Editing a minibinder against a cyanobacterial low-complexity protein

The surface covered by the binder was a patch of neighbouring loops on a low-complexity protein from Cyanobacteriota. It was largely polar, with several aspartates, small residues such as serine and glycine, and little hydrophobic area.

The target sequence was: MDVNQLLSRYAAGERDFNGTNLHQENLNDIDLHGANFGGADLSGANLTGADLRGCDLSRANLTDADLSGANLMGANLSEVNLIGADLINVNLEKANLCRGDLRSANLVRANLCGSNLSEAELSGADLSGANLSQANLIGSNLNEAELSGADLSGVTMNEHEVSGSKTYTGLSHKWITWAGGC

The starting design, a helical minibinder of 69 residues, was: SREAAERRAKALLEIIRAHDEGVPEVTAEVAFFAATYLKFTYAKMGEEELAEEAKGLKHKFSELWYQSQ

The two are predicted to dock like this:
């Protein structure tokens, strides 16, 4: 589906775009708030500045997508694939990211206040300056995550996981190691 | 330290080269992660031109990985 078809159907009141293919589409600054994109292919899409508040993006593929500056407040992103996505300055306040795959995502200055990141894969993610206040991080994997300047006030997590973040060592792939440690 | 970052960048470039040479253990997925971390490494070193080149590699390997699935 191309962006003109999507916008026309959305303007006509359609909200169910479950499983649609939007691979590498340019959706910058689009307003699709409240739509269902569950299981959609948005890999490599440009969603910069998009309004996606309250969207269902559960199980969507957003690998290598650019969501910088997008508004995803209250969105359902459970089981989403966000591997390597750009999420700089994204608003994910109160978003559900339970069991999301955010490996190597760029979440610099992301607003994740009150978000559910339980069981999320965050290894190698850059969370520098992110607002994680009141977030649920129980069962999440923060190995190799960059947390400099992040706000962790009121987060829920296992004490072992916080201590485990003190061992910021290389990727788990046998061919990839970090030289010289952190 | 900048020296540790330079060693990291060198190692990541070797992984990317191994993919280009057809080493079977270095899949498009592995190369994508290597390019992603190379971009982060160069950005933290203040090497903005090299970070942009790594971003291009990241997108290339993302597409190769997509095609392999």
């Amino acid at each position: 589906m191309d962006v003109n078809q999507l916008l026309s159907r959305y303007a006509a009141g359609e909200r169910d775009f479950n499983g649609t293919n939007l691979h590498q589409e340019n959706l910058n600054d689009i307003d699709l708030h409240g739509a269902n994109f569950g299981g959609a292919d948005l890999s490599g899409a440009n969603l910069t500045g998009a309004d996606l508040r309250g969207c269902d993006l559960s199980r969507a593929n957003l690998t290598d997508a650019d969501l910088s500056g997008a508004n995803l407040m209250g969105a359902n992103l459970s089981e989403v694939n966000l591997i390597g996505a750009d999420l700089i300055n994204v608003n994910l306040e109160k978003a559900n990211l339970c069991r999301g795959d955010l490996r190597s995502a760029n979440l610099v200055r992301a607003n994740l206040c009150g978000s559910n990141l339980s069981e999320a894969e965050l290894s190698g993610a850059d969370l520098s300056g992110a607002n994680l206040s009141q977030a649920n991080l129980i069962g999440s994997n923060l190995n190799e995550a960059e947390l400099s300047g992040a706000d962790l006030s009121g987060v829920t997590m296992n004490e072992h996981e916080v201590s485990g973040s003190k061992t910021y060592t290389g990727l788990s792939h046998k061919w990839i190691t970090w030289a010289g440690g952190c | 330290s900048r020296e540790a970052a330079e060693r990291r960048a060198k190692a990541l470039l070797e992984i990317i080269r191994a993919h280009d040479e057809g080493v079977p253990e270095v899949t498009a997925e592995v190369a994508f992660f290597a390019a992603t971390y190379l971009k982060f490494t160069y950005a933290k070193m203040g090497e903005e031109e090299l970070a942009e080149e790594a971003k291009g590699l990241k997108h290339k390997f993302s597409e190769l990985w997509y095609q392999s699935q």

All structures, and all judgments of whether an edit strengthened or weakened binding, were computed rather than measured. Each candidate was made from the working design, meaning the best one so far, and compared with it. At the outset, the binder could not be placed on the target with any confidence.

The first candidate carried F32L and K39Q, both in helix 2, and from what the model said, they likely diminished binding. One edit traded an aromatic ring for a branched side chain, and the other removed a positive charge. Neither version of the binder had a reliable placement, so no contacts could explain the difference.

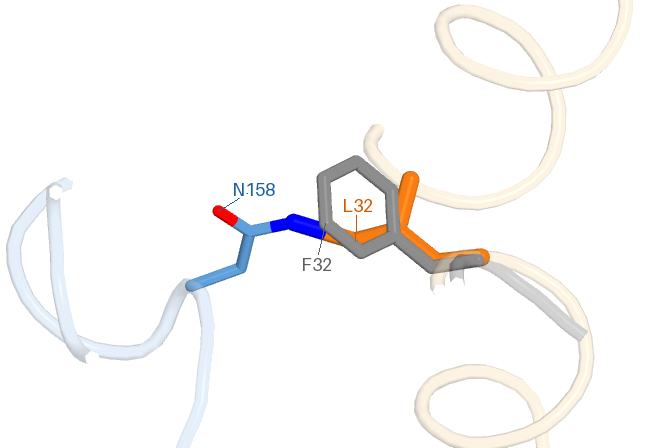
F32L near target N158, with the old binder laid onto the new pose and, as in all close-ups, the old side chain gray, the new one orange and target residues blue. Here and below, any dashes link polar atoms that lie close in one sampled model; the text counts only contacts that most of the models share.

The predicted outcome of A34T in helix 2 with W65L in helix 3 was a less stable complex. The pair added a hydroxyl and removed a large ring, but with the binding mode still undefined, the cause remained unclear. The starting sequence stayed as the working design.

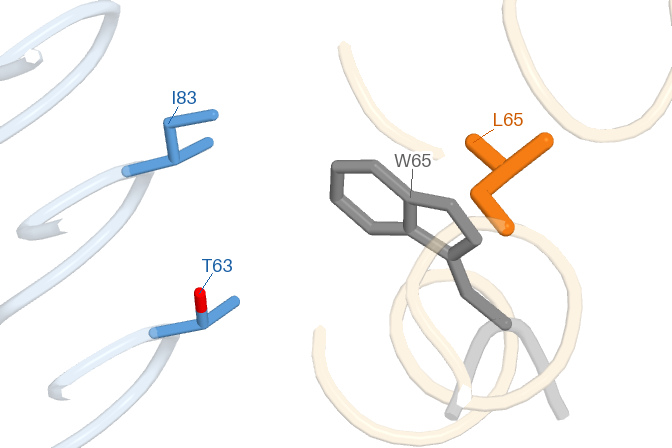
W65L with target T63 and I83.

Swapped into the working design, F33M in helix 2 and E63L in helix 3 impaired modelled binding. A ring became a flexible chain and an acid became a hydrophobe. Again there was no trustworthy interface to interpret, and the edits were dropped.

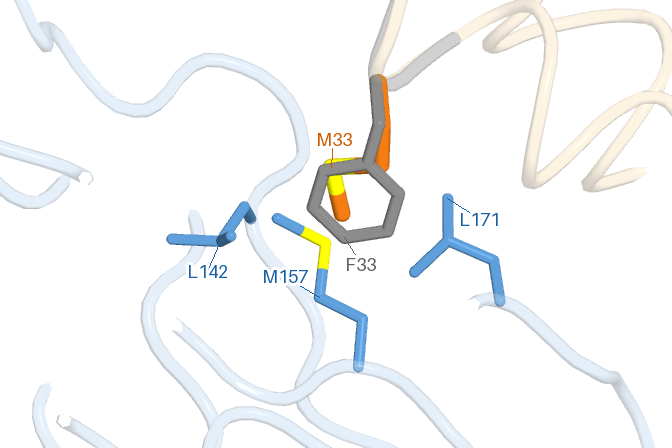
F33M with target L142, M157 and L171, the old binder laid onto the new pose.

For T36V with F40M, both in helix 2, the bottom line was improved predicted binding. The binder now took up a definite position, with its V36 just grazing target G84 and S104 and its M40 resting against target N106 and D126. Valine keeps the shape of threonine without the hydroxyl, and methionine can bend where phenylalanine is rigid, so the pair may have let the helix settle closer to the loops. Neither edit could be credited alone, and both entered the working design.

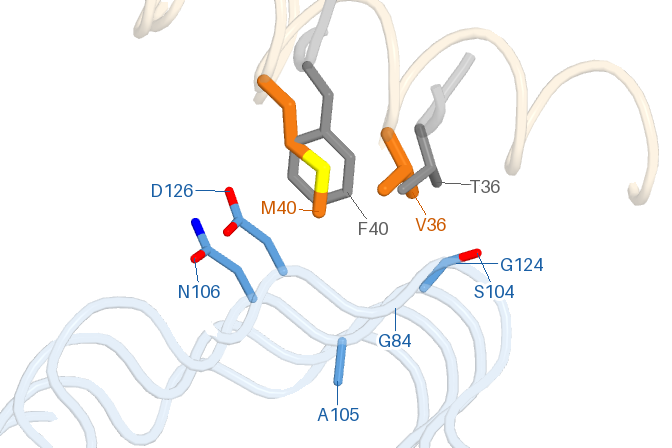
F40M and T36V with target G84, S104, N106 and D126.

According to the model, F33Y with E63K likely weakened binding a great deal. Binder F33 had lain against target I83 and S104, while binder E63 had hydrogen-bonded to target H23 and Q24. The candidate had no dependable pose. A new hydroxyl beside the isoleucine could have been costly, as could replacing a hydrogen-bond acceptor with lysine.

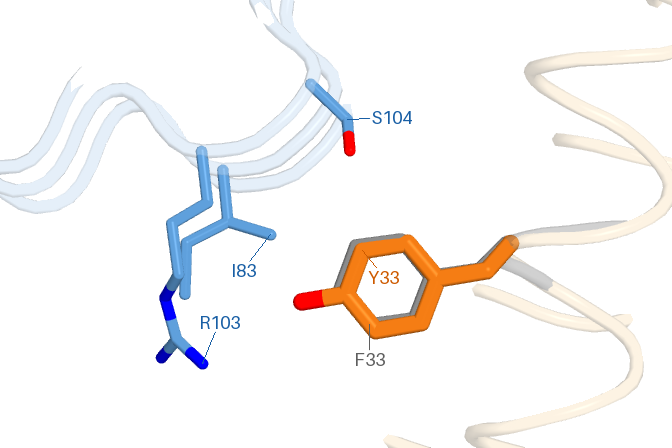
F33Y overlaid on the earlier pose, with target I83, R103 and S104.

The computed outcome of F33G with K44G was a strongly destabilized complex. These edits stripped helix 2 of both the ring on target I83 and a salt bridge to target D126, and the placement became uncertain. Glycine also tends to loosen helices, which may have added to the loss.

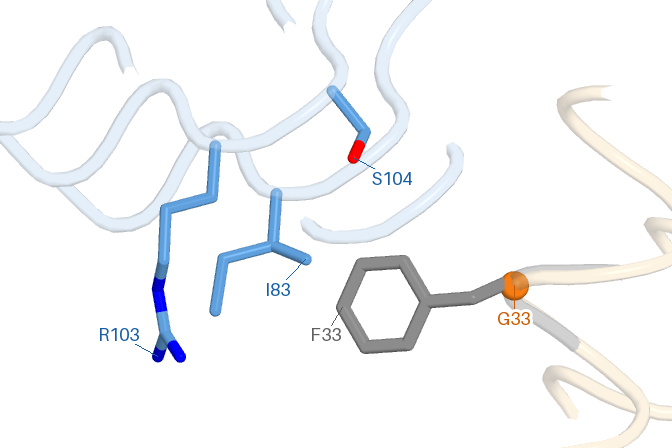
F33G overlaid on the earlier pose, with target I83, R103 and S104.

Introduced together, F32N, F33Y, K39H and K44H severely impaired predicted binding. In the working design, F32 lay over target D64 and G84, next to the F33 contact, while K39 and K44 paired with target D86 and D126 respectively. No clear pose survived. Histidine is shorter than lysine and mostly neutral, so it was probably a poor partner for these aspartates, although the altered rings could also have been responsible.

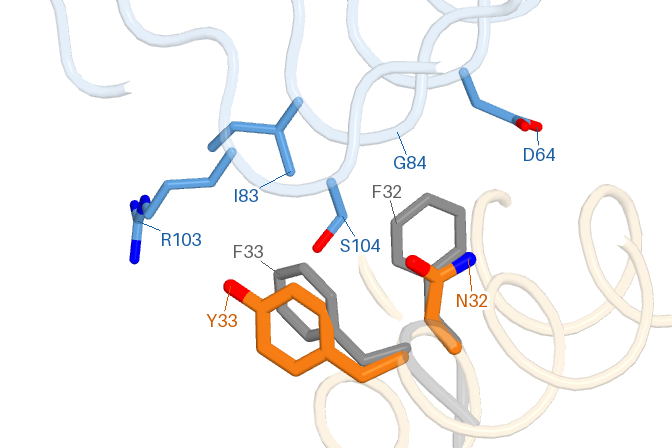
F33Y and F32N overlaid on the earlier pose, with target D64, I83, G84 and S104.

The verdict on F33S with H59K was much poorer predicted binding. Binder H59, in helix 3, had hydrogen-bonded to target D64, and the candidate could not be positioned reliably. Serine was probably too small to cover target I83 as the ring had, and lysine may not have reproduced the histidine's geometry.

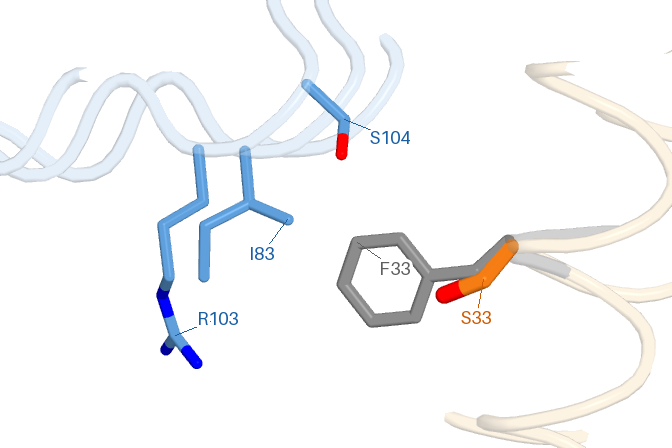
F33S overlaid on the earlier pose, with target I83, R103 and S104.

From what the model said, K58R with H59K likely diminished binding sharply. Binder K58 had reached from helix 3 to form salt bridges with target D64 and D86, pressing against the former and donating a hydrogen bond to the backbone of target G84. Both new residues were positive, yet the defined pose disappeared. This suggested that the acidic cluster needed a particular side-chain shape at one or both positions, beyond a complementary charge.

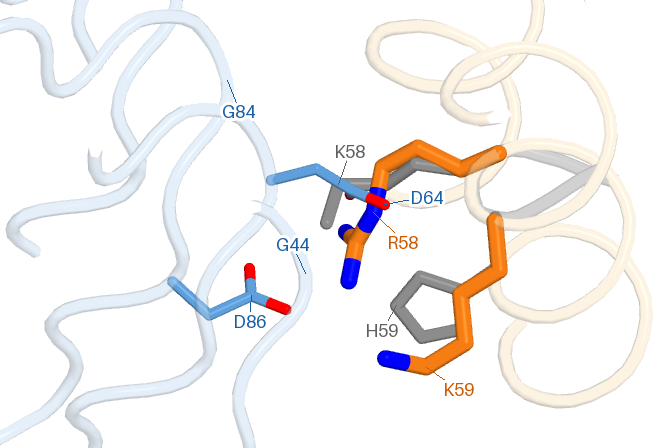
K58R and H59K overlaid on the earlier pose, with target D64, G84 and D86.

The expected outcome of F32N with S62T was a far less stable complex. Both binder positions had touched target D64, F32 through packing and S62, in helix 3, through a hydrogen bond as well. The candidate had no settled position. Asparagine offers much less surface than a phenyl ring, and threonine's extra methyl group might have crowded the aspartate.

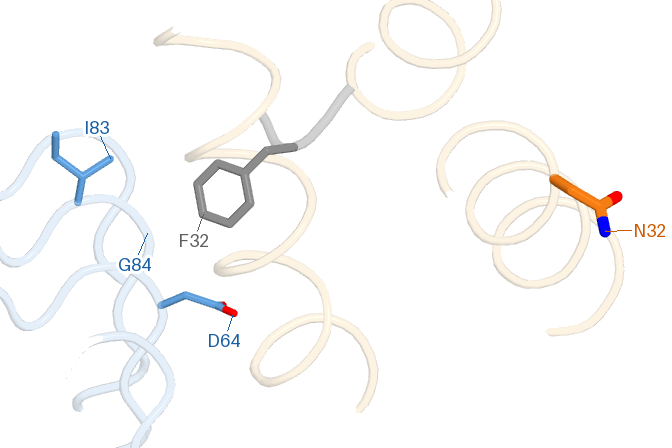
F32N overlaid on the earlier pose, with target D64, I83 and G84.

Placed in the working design, F32A, F33L, Y37L and K58R greatly impaired modelled binding. Helix 2 lost three rings, including Y37, which had hydrogen-bonded to target S104, and the lysine between target D64 and D86 was replaced again. No convincing pose emerged, and the loss could not be assigned to any single edit. The working design still carried only T36V and F40M.

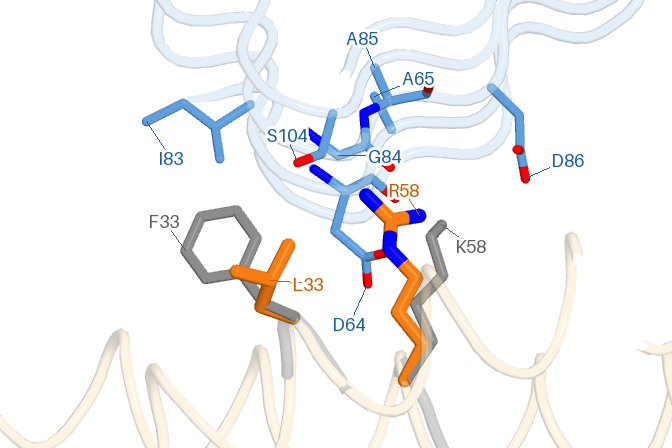
K58R and F33L overlaid on the earlier pose, with target D64, I83, D86 and S104.

The bottom line on K10E, A28P, L50K and Y66R was better predicted binding. The first three, in helices 1, 2 and 3 respectively, made no lasting contact with the target before or after. In helix 3, binder Y66 had leaned on target H23 and hydrogen-bonded to target D41, and R66 kept the packing while making a salt bridge to that aspartate. Elsewhere, binder Y37 gained a hydrogen bond to the backbone of target G124, while target D64 lost its packing with binder K58 and its hydrogen bond with binder S62. The new charge pair was a plausible source of the gain, though the other edits could have acted through the binder's fold or overall charge. All four were carried forward.

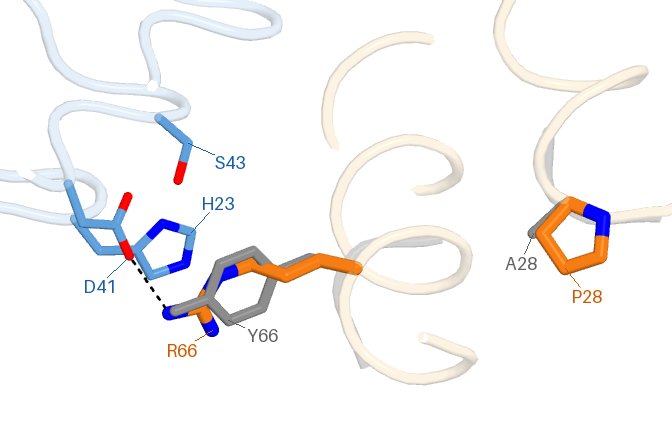
Y66R and A28P, with target H23, D41 and S43.

By the model's account, K39E with E63N likely reduced binding substantially. Binder K39 had paired with target D86 and binder E63 had hydrogen-bonded to target H23, whereas the candidate's placement was unresolved. A glutamate facing an aspartate would be expected to repel it, and the shorter asparagine may have failed to reach the histidine.

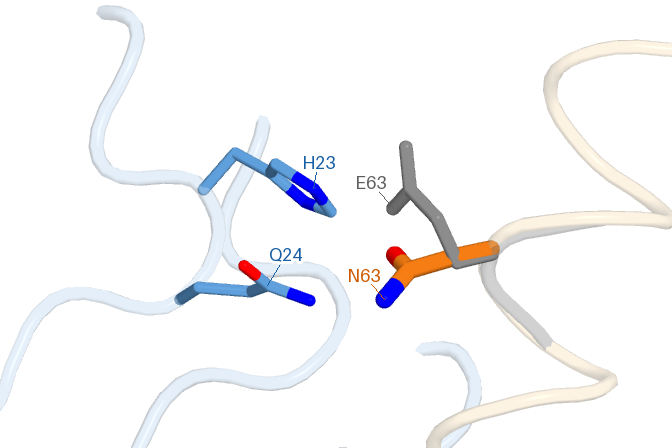
E63N overlaid on the earlier pose, with target H23 and Q24.

The predicted outcome of V36Y with M40L was a markedly destabilized complex. Binder V36 had sat against target G84, and binder M40 against target N106 and D126. With no reliable new pose, the explanation was tentative: tyrosine may have been too bulky for so close an approach, and branched leucine less adaptable than methionine.

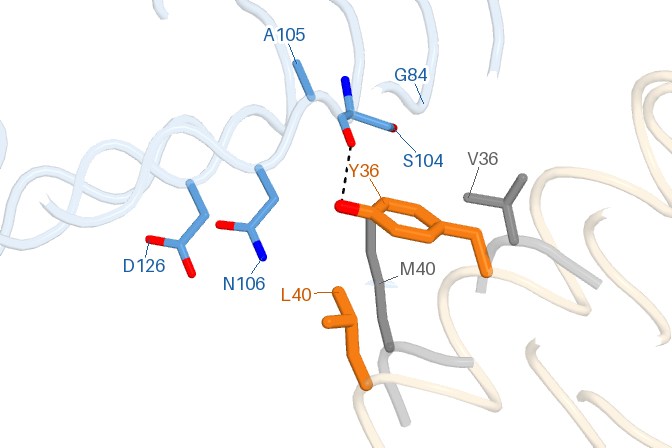
V36Y and M40L with target G84, S104, N106 and D126.

Swapped in together, K39H, K44R, H59R and E63Q heavily impaired computed binding. The original residues had made polar contacts across the site, with target D86, D126, D64 and H23 in that order. Each replacement could still form hydrogen bonds in principle, but the binder no longer docked convincingly. Reach and charge probably mattered at one or more of these positions.

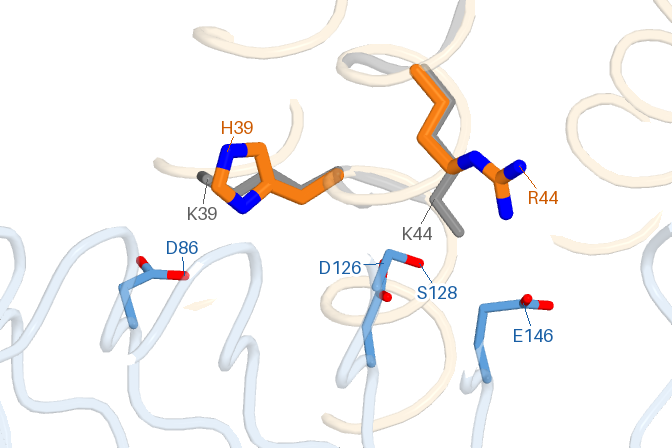
K44R and K39H overlaid on the earlier pose, with target D86, D126, S128 and E146.

For V36T with M40F, the verdict was far poorer predicted binding. This restored the starting residues where the binder had met target G84, N106 and D126, and its position became uncertain once more. The reversal supported the importance of the valine and methionine as a pair, even with binder R66 present, but still did not separate them. Both stayed in the working design.

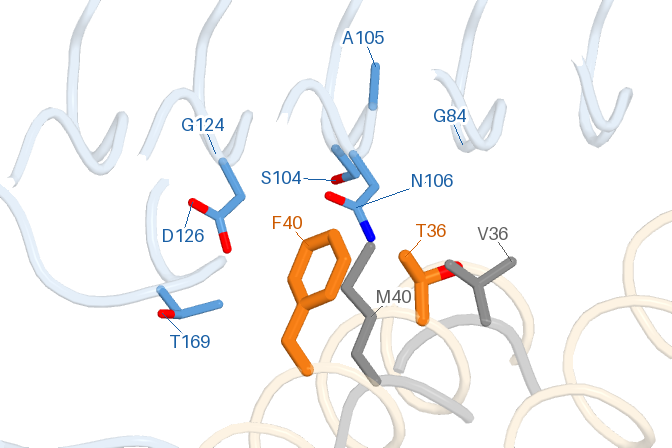
M40F and V36T with target G84, S104, N106 and D126.

The model indicated that F33Q, K39R, K55Q and K58E likely diminished binding by a wide margin. Binder K55, in helix 3, had formed a salt bridge with target D66, and glutamine removed its charge. K58E put an acid where lysine had bridged target D64 and D86, which was probably repulsive. The ring on target I83 and the other lysine on target D86 changed too, so the loss of a clear pose had several possible causes.

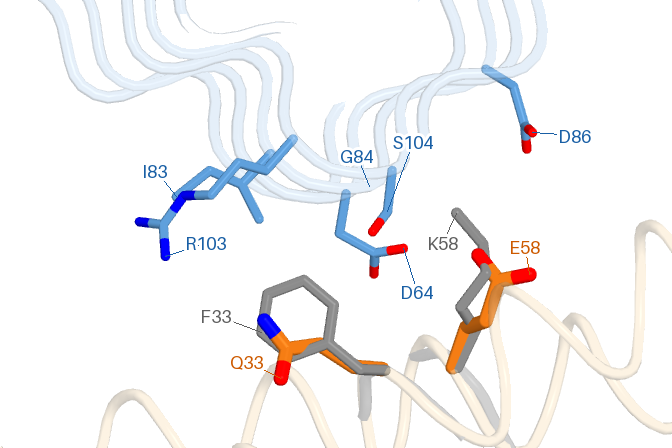
F33Q and K58E overlaid on the earlier pose, with target D64, I83, D86 and S104.

The computed outcome of Y37H with A43S, both in helix 2, was a strongly stabilized complex. Like the tyrosine, binder H37 hydrogen-bonded to target S104 and packed against it, but it rested on target G124 instead of bonding to its backbone. Binder position 43 made no persistent contact as either alanine or serine, and binder M40 lost its packing on target D126. The smaller ring may have fitted these small loop residues more snugly, although the contacts hardly explained so large a gain and a contribution from A43S could not be excluded. Both edits were kept.

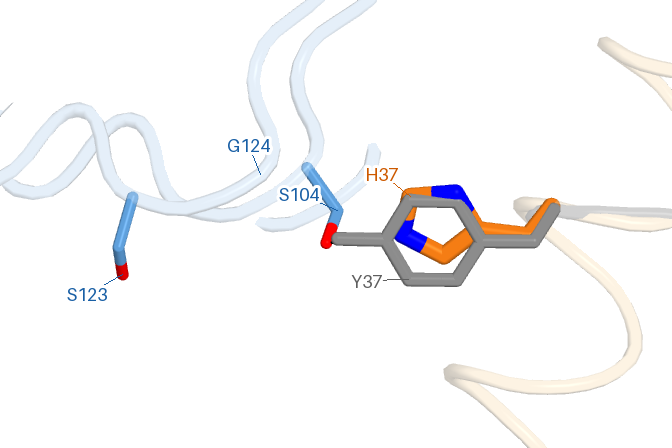
Y37H with target S104, S123 and G124.

That candidate was the best design of the run, with a confidently modelled interface and far better predicted binding than the start. It carried K10E, A28P, T36V, Y37H, F40M, A43S, L50K and Y66R.

Its sequence was: SREAAERRAEALLEIIRAHDEGVPEVTPEVAFFAAVHLKMTYSKMGEEEKAEEAKGLKHKFSELWRQSQ

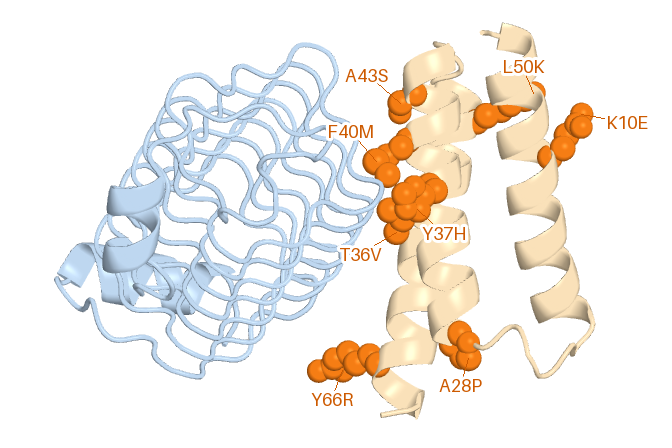
The whole final complex, with the target pale blue, the binder pale orange and side chains that differ from the start as orange spheres.

Taken together, the predictions favored a binder that met these loops with helices 2 and 3, although every candidate combined edits, so preferences at single positions remained inferences. The packing came from aromatic side chains, with binder F32 over target D64 and G84, and binder F33 and W65 against target I83. Alongside them, the favored residues were a compact hydrophobe at binder position 36, a small hydrogen-bonding ring at 37 and a flexible methionine at 40, fitted against target G84, S104, G124 and N106.

Around that packing, the predictions favored positive side chains matched to the aspartates: binder K39 to target D86, binder K44 to target D126, binder K55 to target D66, binder K58 to target D64 and D86, and binder R66 to target D41. Binder H59 and E63 added hydrogen bonds to target D64 and H23 respectively, and the small binder S62 lay against target D64. The changes to avoid were those found in the disfavored combinations: replacing the binder's phenylalanines at 32 and 33, disturbing its V36 and M40 pair, removing or reversing its interface charges, and treating lysine, arginine and histidine as interchangeable.